Designing a nanobody against an AprI/Inh family metalloprotease inhibitor

The surface this nanobody covers runs from the target's N-terminal segment across several strands and their neighboring loops, mixing hydrophobic patches with charged side chains. The target is an AprI/Inh family metalloprotease inhibitor from Pseudomonadota.

Target sequence: MASSLVLPSAGSLAGQWVITDKGVSCRVRLETQEMSSANGYALTLLTPCPEQLLPASSVAWRPAPDGIELLAHDGSSTVFFSREGNHYRSDIWNDTGKILKRKAG

Starting nanobody: QVQLQESGGGLVQPGGSLRLSCAASGFTLSSYSNYWVRQAPEKGLEWVSTISGGSGKTYYKDSVKGRFTVSRDNAKNTLYLQMNSLKPEDAAQYYCATGISPDPDVVYRGQGTQVTVSS

Backbone model:
């Protein structure tokens, strides 16, 4: 029998974030508008994002255990960001990978 | 109808190995991201590993990289976590989780399986 876990709410994570890798960055907004086909919430690009920084199929997001998951339209994962202190990292293998950080105030 | 059942936990010595299993029914694991998370006494829930839906890309918390391997057997609809070189700090209740809930703020998890590491 399965049990549910309540993650941090979408409202607590929503807002503007910056994705950065190797000196290249773009801004995105994690929306609270649901995208039911993805079982997540809408993701909006606020600036152009190179494909290598953010796969173009990334159109939604959801909270995940200790992380933020970006999603394709059908709910497939495109990027997983794990919490690392006060920001998130897509490759926690070492100090490399994409960084997801709230846009400063 | 959704069910997740973890098994394979137990008592091991430091440096030992365990293989955890998570049998799923009522849905297809490979259609969703699947997670291993753990919880030790007086600590919050800690993410350990993810295997993505579809492509099966794997991700690991730094402290377990090189020691733990997540995998999925689609024919058995079962998720695995191979844990090698276990340390006392790995002792915890381990859960598999998956995000098939209609509410994106909710994942489903099983009841967990206990891993104890002691000399």
């Amino acid at each position: 029998m399965a049990s549910s876990l309540v993650l941090p709410s979408a409202g607590s994570l929503a807002g503007q974030w910056v994705i950065t890798d190797k000196g290249v960055s773009c801004r995105v907004r994690l929306e609270t508008q649901e995208m039911s086909s993805a079982n997540g919430y809408a993701l909006t690009l606020l600036t152009p994002c190179p494909e290598q920084l953010l796969p173009a199929s990334s159109v939604a997001w959801r909270p995940a255990p200790d992380g933020i998951e970006l999603l394709a339209h059908d709910g497939s994962s495109t990027v997983f960001f794990s919490r690392e202190g006060n920001h998130y990292r897509s490759d926690i293998w070492n100090d490399t990978g994409k960084i997801l950080k709230r846009k400063a105030g | 109808q959704v069910q997740l059942q973890e098994s394979g936990g137990g008592l091991v010595q430091p440096g030992g190995s365990l293989r955890l299993s998570c049998a799923a029914s009522g849905f297809t694991l490979s259609s969703y991201s699947n997670y291993w998370v753990r919880q030790a006494p007086e600590k919050g829930l800690e993410w350990v590993s993810t295997i993505s839906g579809g492509s099966g890309k794997t991700y690991y918390k730094d402290s377990v990289k090189g020691r733990f391997t997540v995998s999925r057997d689609n024919a058995k609809n079962t998720l695995y976590l191979q844990m090698n070189s276990l340390k006392p700090e790995d002792a915890a209740q381990y859960y598999c989780a998956t995000g098939i809930s209609p509410d994106p703020d909710v994942v489903y998890r099983g009841q967990g399986t206990q891993v104890t590491v002691s000399s």

All structures here are predicted, and changes in binding are a model's judgments of them rather than measurements. Residues are numbered sequentially along each chain, without an antibody scheme. Each variant makes one substitution in the best design so far, initially the starting nanobody, and is compared with it.

1. Asp105 in CDR3 touches target Ser9 and hydrogen-bonds to target Tyr41 and, backbone to backbone, Leu7. What does Asp105Phe do? The model finds this variant less likely to bind and cannot place it reliably. Phenylalanine may be too bulky here.

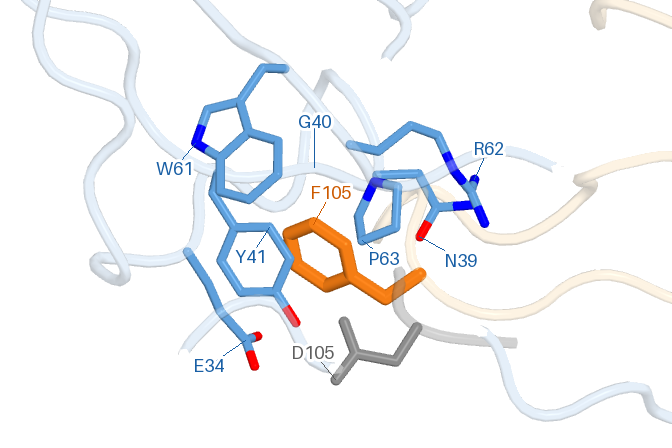
Asp105Phe near target Tyr41 and Arg62, with the old side chain gray, the new one orange and target residues blue. Here and below, any dashes link polar atoms that lie close in one sampled model; the text counts only contacts that most of the models share.

2. Tyr35 in CDR1 rests against target Ala64, Pro65 and Phe80 and hydrogen-bonds to target Glu69. How does Tyr35Thr fare? Binding becomes far less likely, by the model, and no dependable complex emerges. Threonine has a hydroxyl but probably lacks the reach to cover this patch.

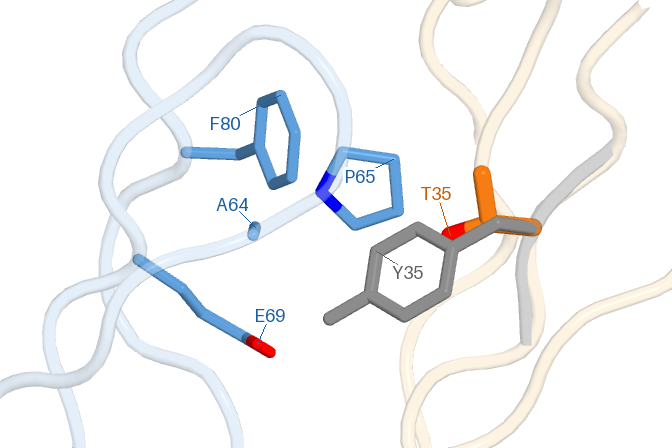
Tyr35Thr beside target Ala64, Pro65, Glu69 and Phe80.

3. The backbone of Gly99 in CDR3 hydrogen-bonds to target Asn39 and Arg62. What follows from Gly99Glu? The variant is predicted to be far less likely to bind, and its contacts are uncertain. Glutamate could in principle pair with the arginine, but there may be no room for a long side chain.

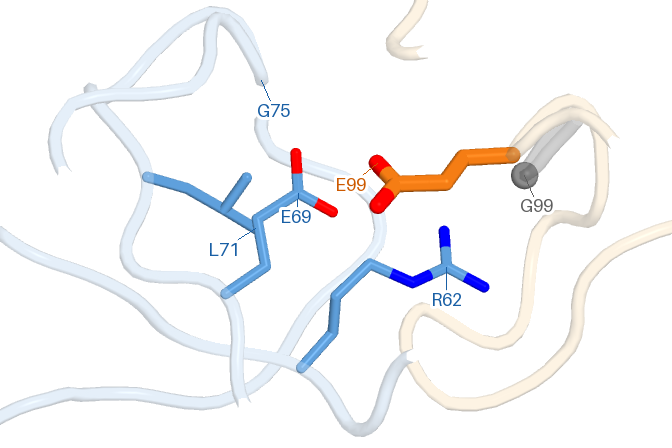
Gly99Glu near target Arg62, Glu69 and Leu71.

4. What happens when Asp105Met replaces the aspartate that meets target Leu7, Ser9 and Tyr41? By the model, the nanobody is less likely to bind, with no trustworthy placement. Methionine is more flexible than phenylalanine, yet may still be too large.

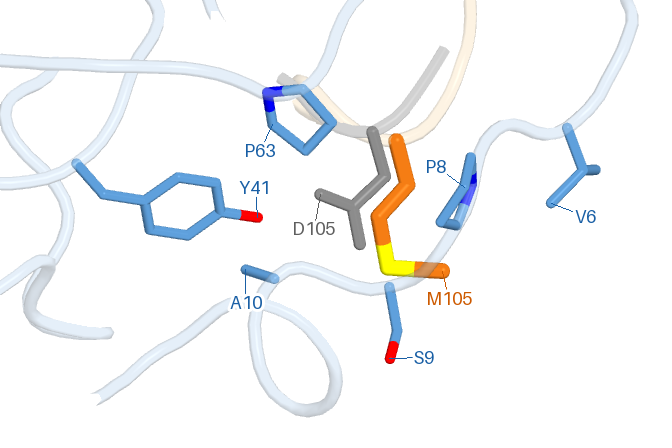
Asp105Met near target Pro8, Ser9 and Tyr41.

5. Val107 in CDR3 pairs its backbone with that of target Leu5 and nestles against target Leu5 and Leu7. How does Val107Tyr compare? It is less likely to bind in the model, which leaves the interface unresolved. A compact aliphatic group probably fits these leucines better than a large ring with a polar tip.

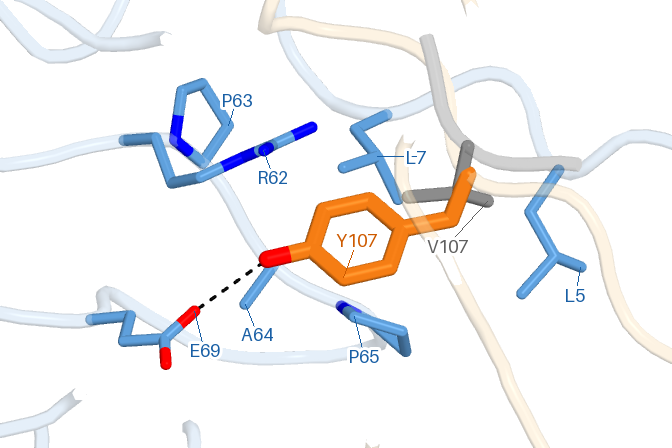
Val107Tyr with target Leu5, Leu7 and Pro65.

6. What comes of Tyr35Val, at the tyrosine that contacts target Ala64, Pro65, Glu69 and Phe80? The computed chance of binding falls sharply, and the arrangement of the chains is uncertain. Valine is hydrophobic, but presumably cannot replace the ring's broad surface, and its side chain offers no hydrogen bond.

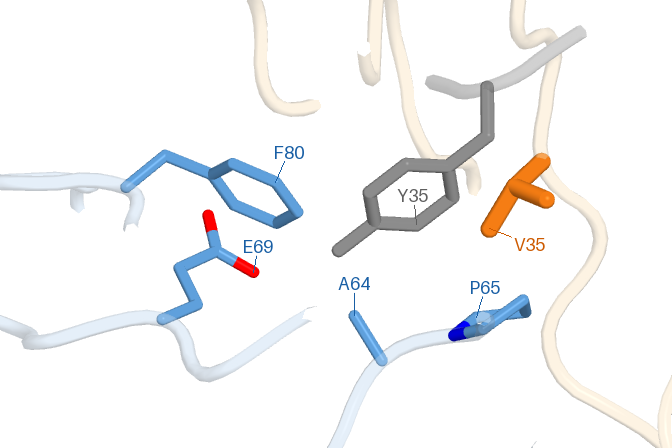
Tyr35Val beside target Ala64, Pro65, Glu69 and Phe80.

7. Pro102 in CDR3 only grazes target Asn39. What is the effect of Pro102Leu? The model rates binding as less likely and gives no reliable complex. So faint a contact does not explain the loss, though proline may help shape the loop.

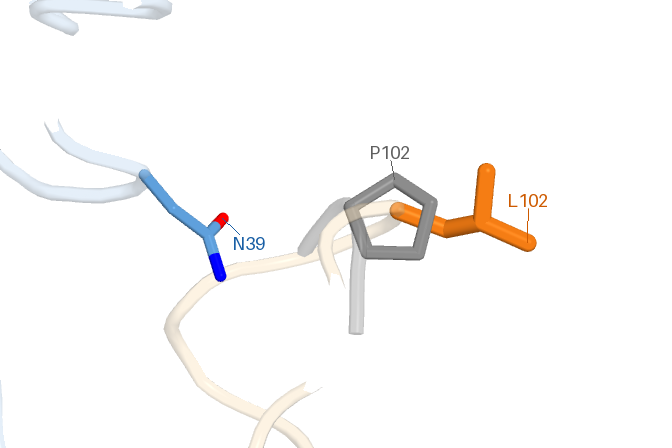
Pro102Leu near target Asn39.

8. How does Gly99Arg fare where the glycine backbone bonds to target Asn39 and Arg62? This variant is far less likely to bind, by the model, and cannot be positioned with confidence. Since both charges do poorly, crowding or altered loop geometry seems a likelier cause than charge alone.

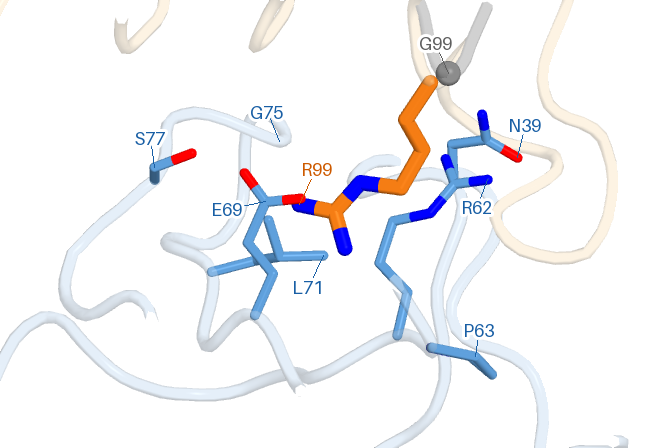
Gly99Arg among target Asn39, Arg62 and Glu69.

9. Pro104 in CDR3 lies against target Asn39, Gly40 and Tyr41, and its backbone hydrogen-bonds to target Arg62. What does Pro104His change? Binding is predicted to be less likely, with the new contacts unclear. Histidine may lose both proline's close fit and its restraint on the backbone.

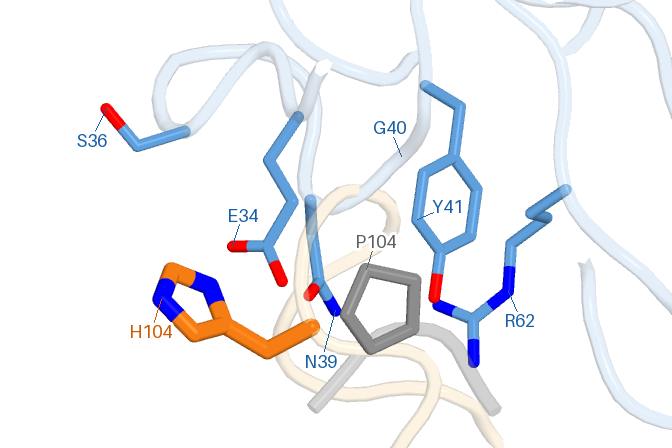
Pro104His with target Asn39, Gly40, Tyr41 and Arg62.

10. Ser101 in CDR3 makes a backbone hydrogen bond to target Asn39. What happens with Ser101Pro? The nanobody is more likely to bind, by the model, and becomes the best design so far. Proline now rests against target Asn39. Binder Gly99 loses its backbone bonds to target Asn39 and Arg62, and binder Asp105 its backbone bond to target Leu7. Packing and a stiffer loop may outweigh those losses.

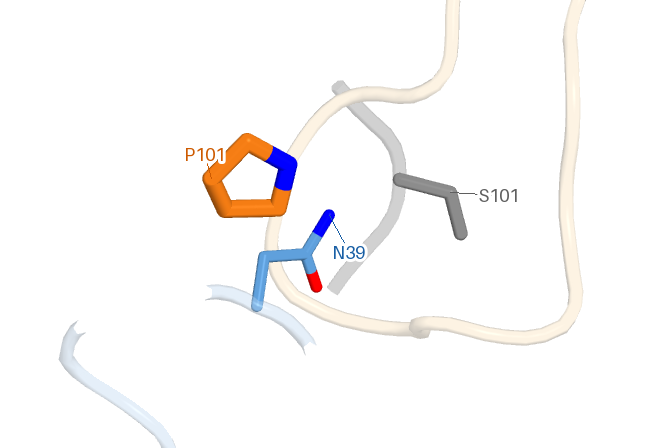
Ser101Pro beside target Asn39.

11. Thr50 in CDR2 touches target Phe80. With Ser101Pro in place, how does Thr50Ile do? The model judges it far less likely to bind. Isoleucine still meets target Phe80, but binder Trp47 loses a backbone hydrogen bond to target Asp66. Binder Asp62 loses its salt bridge with target Arg89, although it also escapes the like charge of target Glu84. The larger side chain may unsettle this side of the interface.

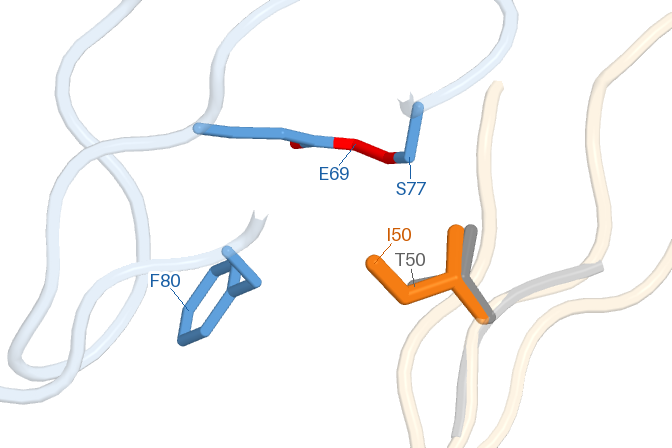
Thr50Ile near target Glu69, Ser77 and Phe80.

12. Binder Asp105 retains its hydrogen bond to target Tyr41. What does Asp105Tyr bring? Modelled binding becomes far less likely, and no credible placement is found. As with phenylalanine and methionine, bulk is a plausible cause.

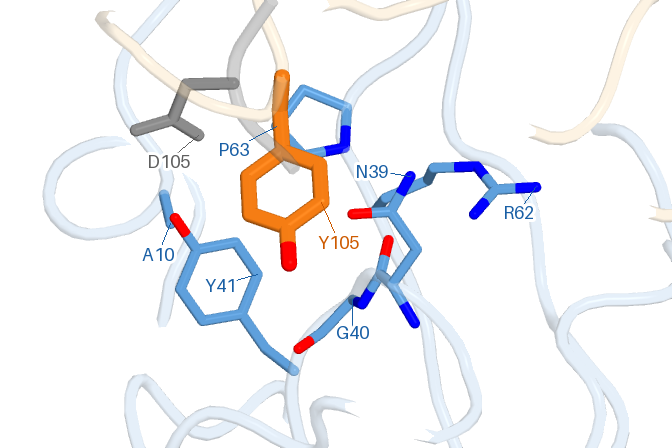
Asp105Tyr near target Ala10, Tyr41 and Arg62.

13. Binder Pro102, now next to another proline, still just brushes target Asn39. How does Pro102Ser compare? It is far less likely to bind according to the model, with an uncertain interface. The losses with both leucine and serine suggest that proline matters through loop shape.

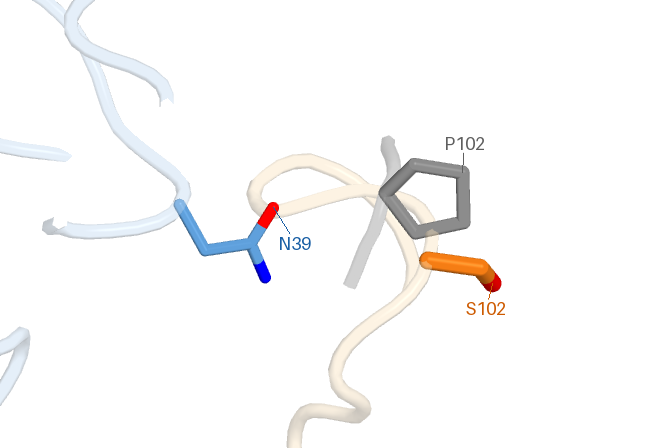
Pro102Ser near target Asn39.

14. With Ser101Pro present, binder Gly99 only skims target Asn39 and Arg62. What does Gly99Arg do in this setting? The model again finds binding far less likely and yields no dependable structure. The glycine's hydrogen bonds are already gone, so lack of space seems the better explanation.

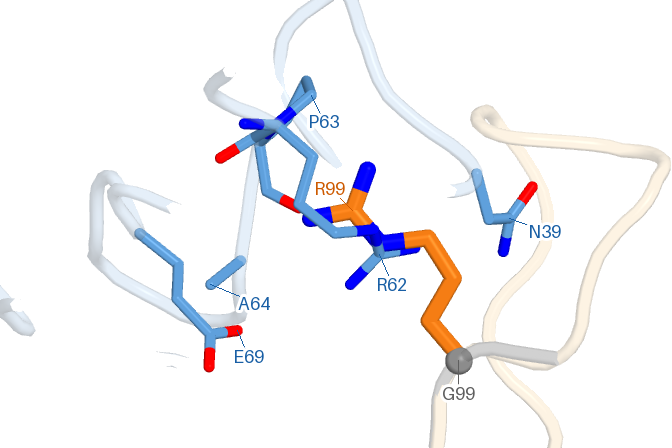
Gly99Arg among target Asn39, Arg62, Ala64 and Glu69.

15. Tyr108 in CDR3 leans on target Ala2. What results from Tyr108Arg? The predicted likelihood of binding drops steeply, and the new contacts cannot be trusted. A flat ring may support the target's N-terminal segment better than a flexible, charged chain.

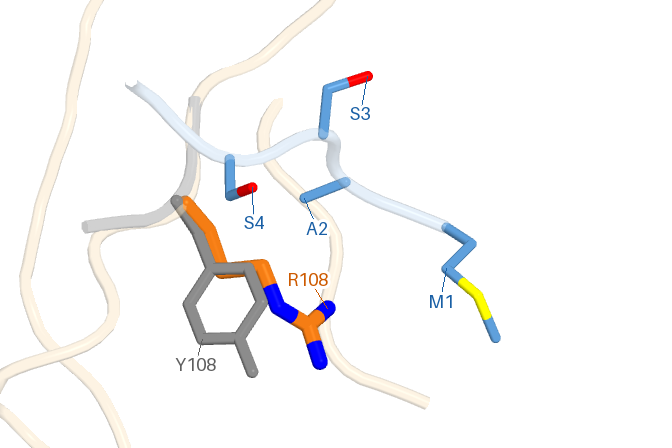
Tyr108Arg beside target Met1, Ala2, Ser3 and Ser4.

16. How does Gly99Pro fare at the glycine lightly touching target Asn39 and Arg62? By the model, it is more likely to bind, and it joins Ser101Pro in the best design so far. The new ring sits against target Arg62. Unlike glutamate or arginine, proline is compact, so it may fill a small space while steadying the loop.

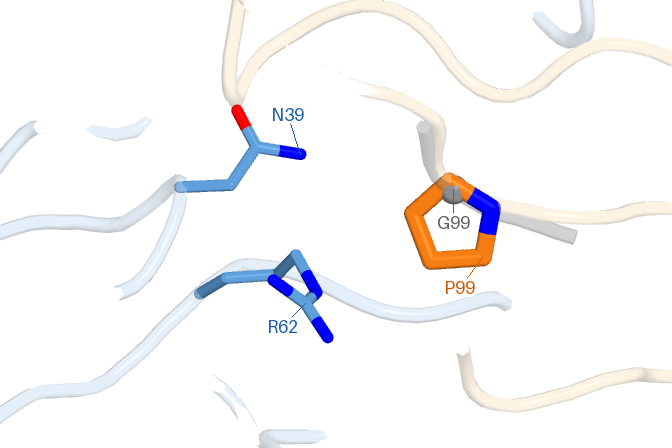
Gly99Pro beside target Asn39 and Arg62.

17. What happens when Asp105Gly removes the side chain that hydrogen-bonds to target Tyr41? Binding becomes more likely in the model, and the substitution is carried forward with both new prolines. Glycine makes only glancing contact with target Leu7 and Tyr41, which does not explain the gain. It may ease a turn or relieve crowding, consistent with the losses from larger residues.

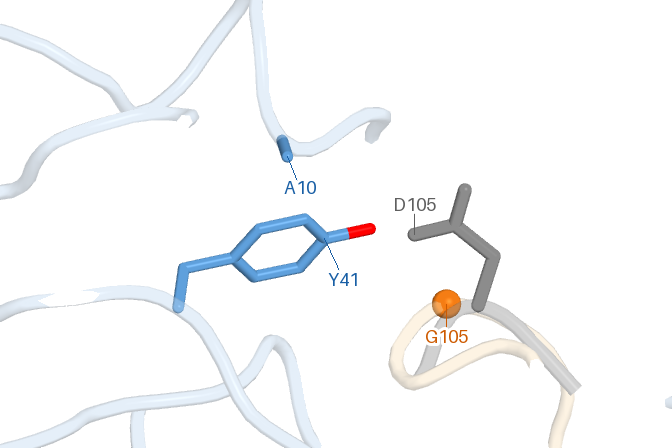
Asp105Gly near target Ala10 and Tyr41.

18. Ser33 in CDR1 hydrogen-bonds to target Glu69. What is the effect of Ser33Lys? The variant is far less likely to bind, by the model. Lysine forms a salt bridge with target Glu69 and a hydrogen bond to the backbone of target Gly75, but the nanobody shifts. Binder Leu45 trades target Leu5 for Pro65, and binder Tyr35 and Trp47 lose contact with target Ala64 and Asp66, respectively. Although CDR3 gains backbone bonds to target Arg62 and Leu7, accommodating lysine seems to cost more than it returns.

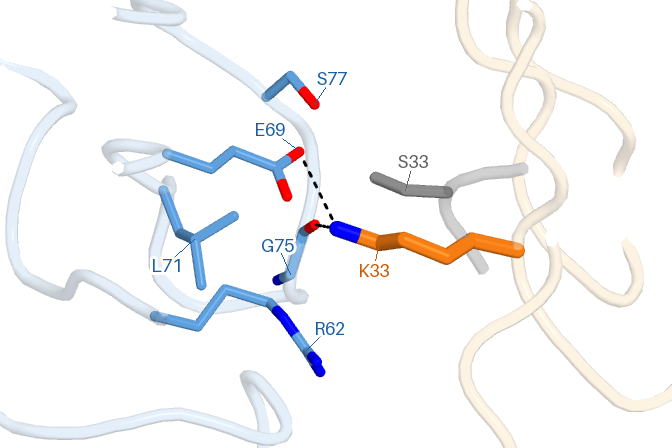
Ser33Lys with target Glu69, Gly75 and Ser77.

19. Binder Tyr35 now covers target Ala64 and Pro65 and hydrogen-bonds to target Glu69. How does Tyr35His do? The model considers it less likely to bind. Histidine touches target Pro65 and Phe80 but lacks the contacts with target Ala64 and Glu69, while binder Ala97 parts from target Leu5. The smaller ring probably does only part of tyrosine's job.

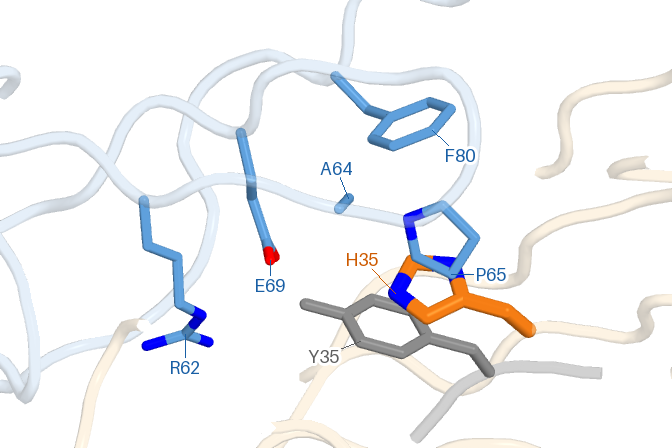
Tyr35His beside target Ala64, Pro65, Glu69 and Phe80.

The best design overall combines Gly99Pro, Ser101Pro and Asp105Gly. By the model, it is far more likely to bind than the starting nanobody, and its interface is predicted with confidence.

Final nanobody: QVQLQESGGGLVQPGGSLRLSCAASGFTLSSYSNYWVRQAPEKGLEWVSTISGGSGKTYYKDSVKGRFTVSRDNAKNTLYLQMNSLKPEDAAQYYCATPIPPDPGVVYRGQGTQVTVSS

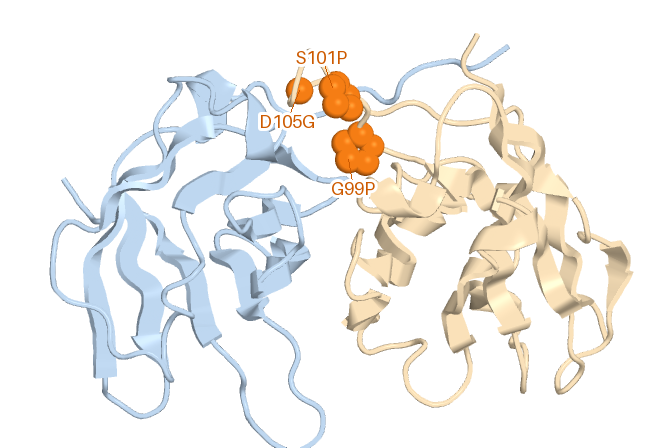
The final complex, with the target pale blue, the binder pale orange and the side chains that differ from the start as orange spheres.

Against this target, the predictions favor a proline-rich CDR3 with glycine at position 105. Binder Pro99 meets target Arg62, binder Pro101 meets target Asn39, and binder Pro104 covers target Glu34, Asn39, Gly40 and Tyr41. Binder Pro102 is preferred despite scant contact. Along the target's N-terminal segment, the predictions favor the binder's compact Val107 and aromatic Tyr108, with binder Val107 and Arg109 pairing their backbones with target Leu5 and Ser3.

Around target Pro65, Glu69 and Phe80, the preferred binder residues are Tyr35, with both ring and hydroxyl, and the small, polar Ser33 and Thr50. The framework adds packing through Val37, Leu45 and Trp47, and salt bridges from Asp62 and Lys65 to target Arg89 and Asp91, though no variant tests these positions. The predictions argue against long, charged side chains at binder positions 33, 99 and 108, added bulk at 50, 105 and 107, a smaller residue at 35, and replacing the prolines at 102 and 104.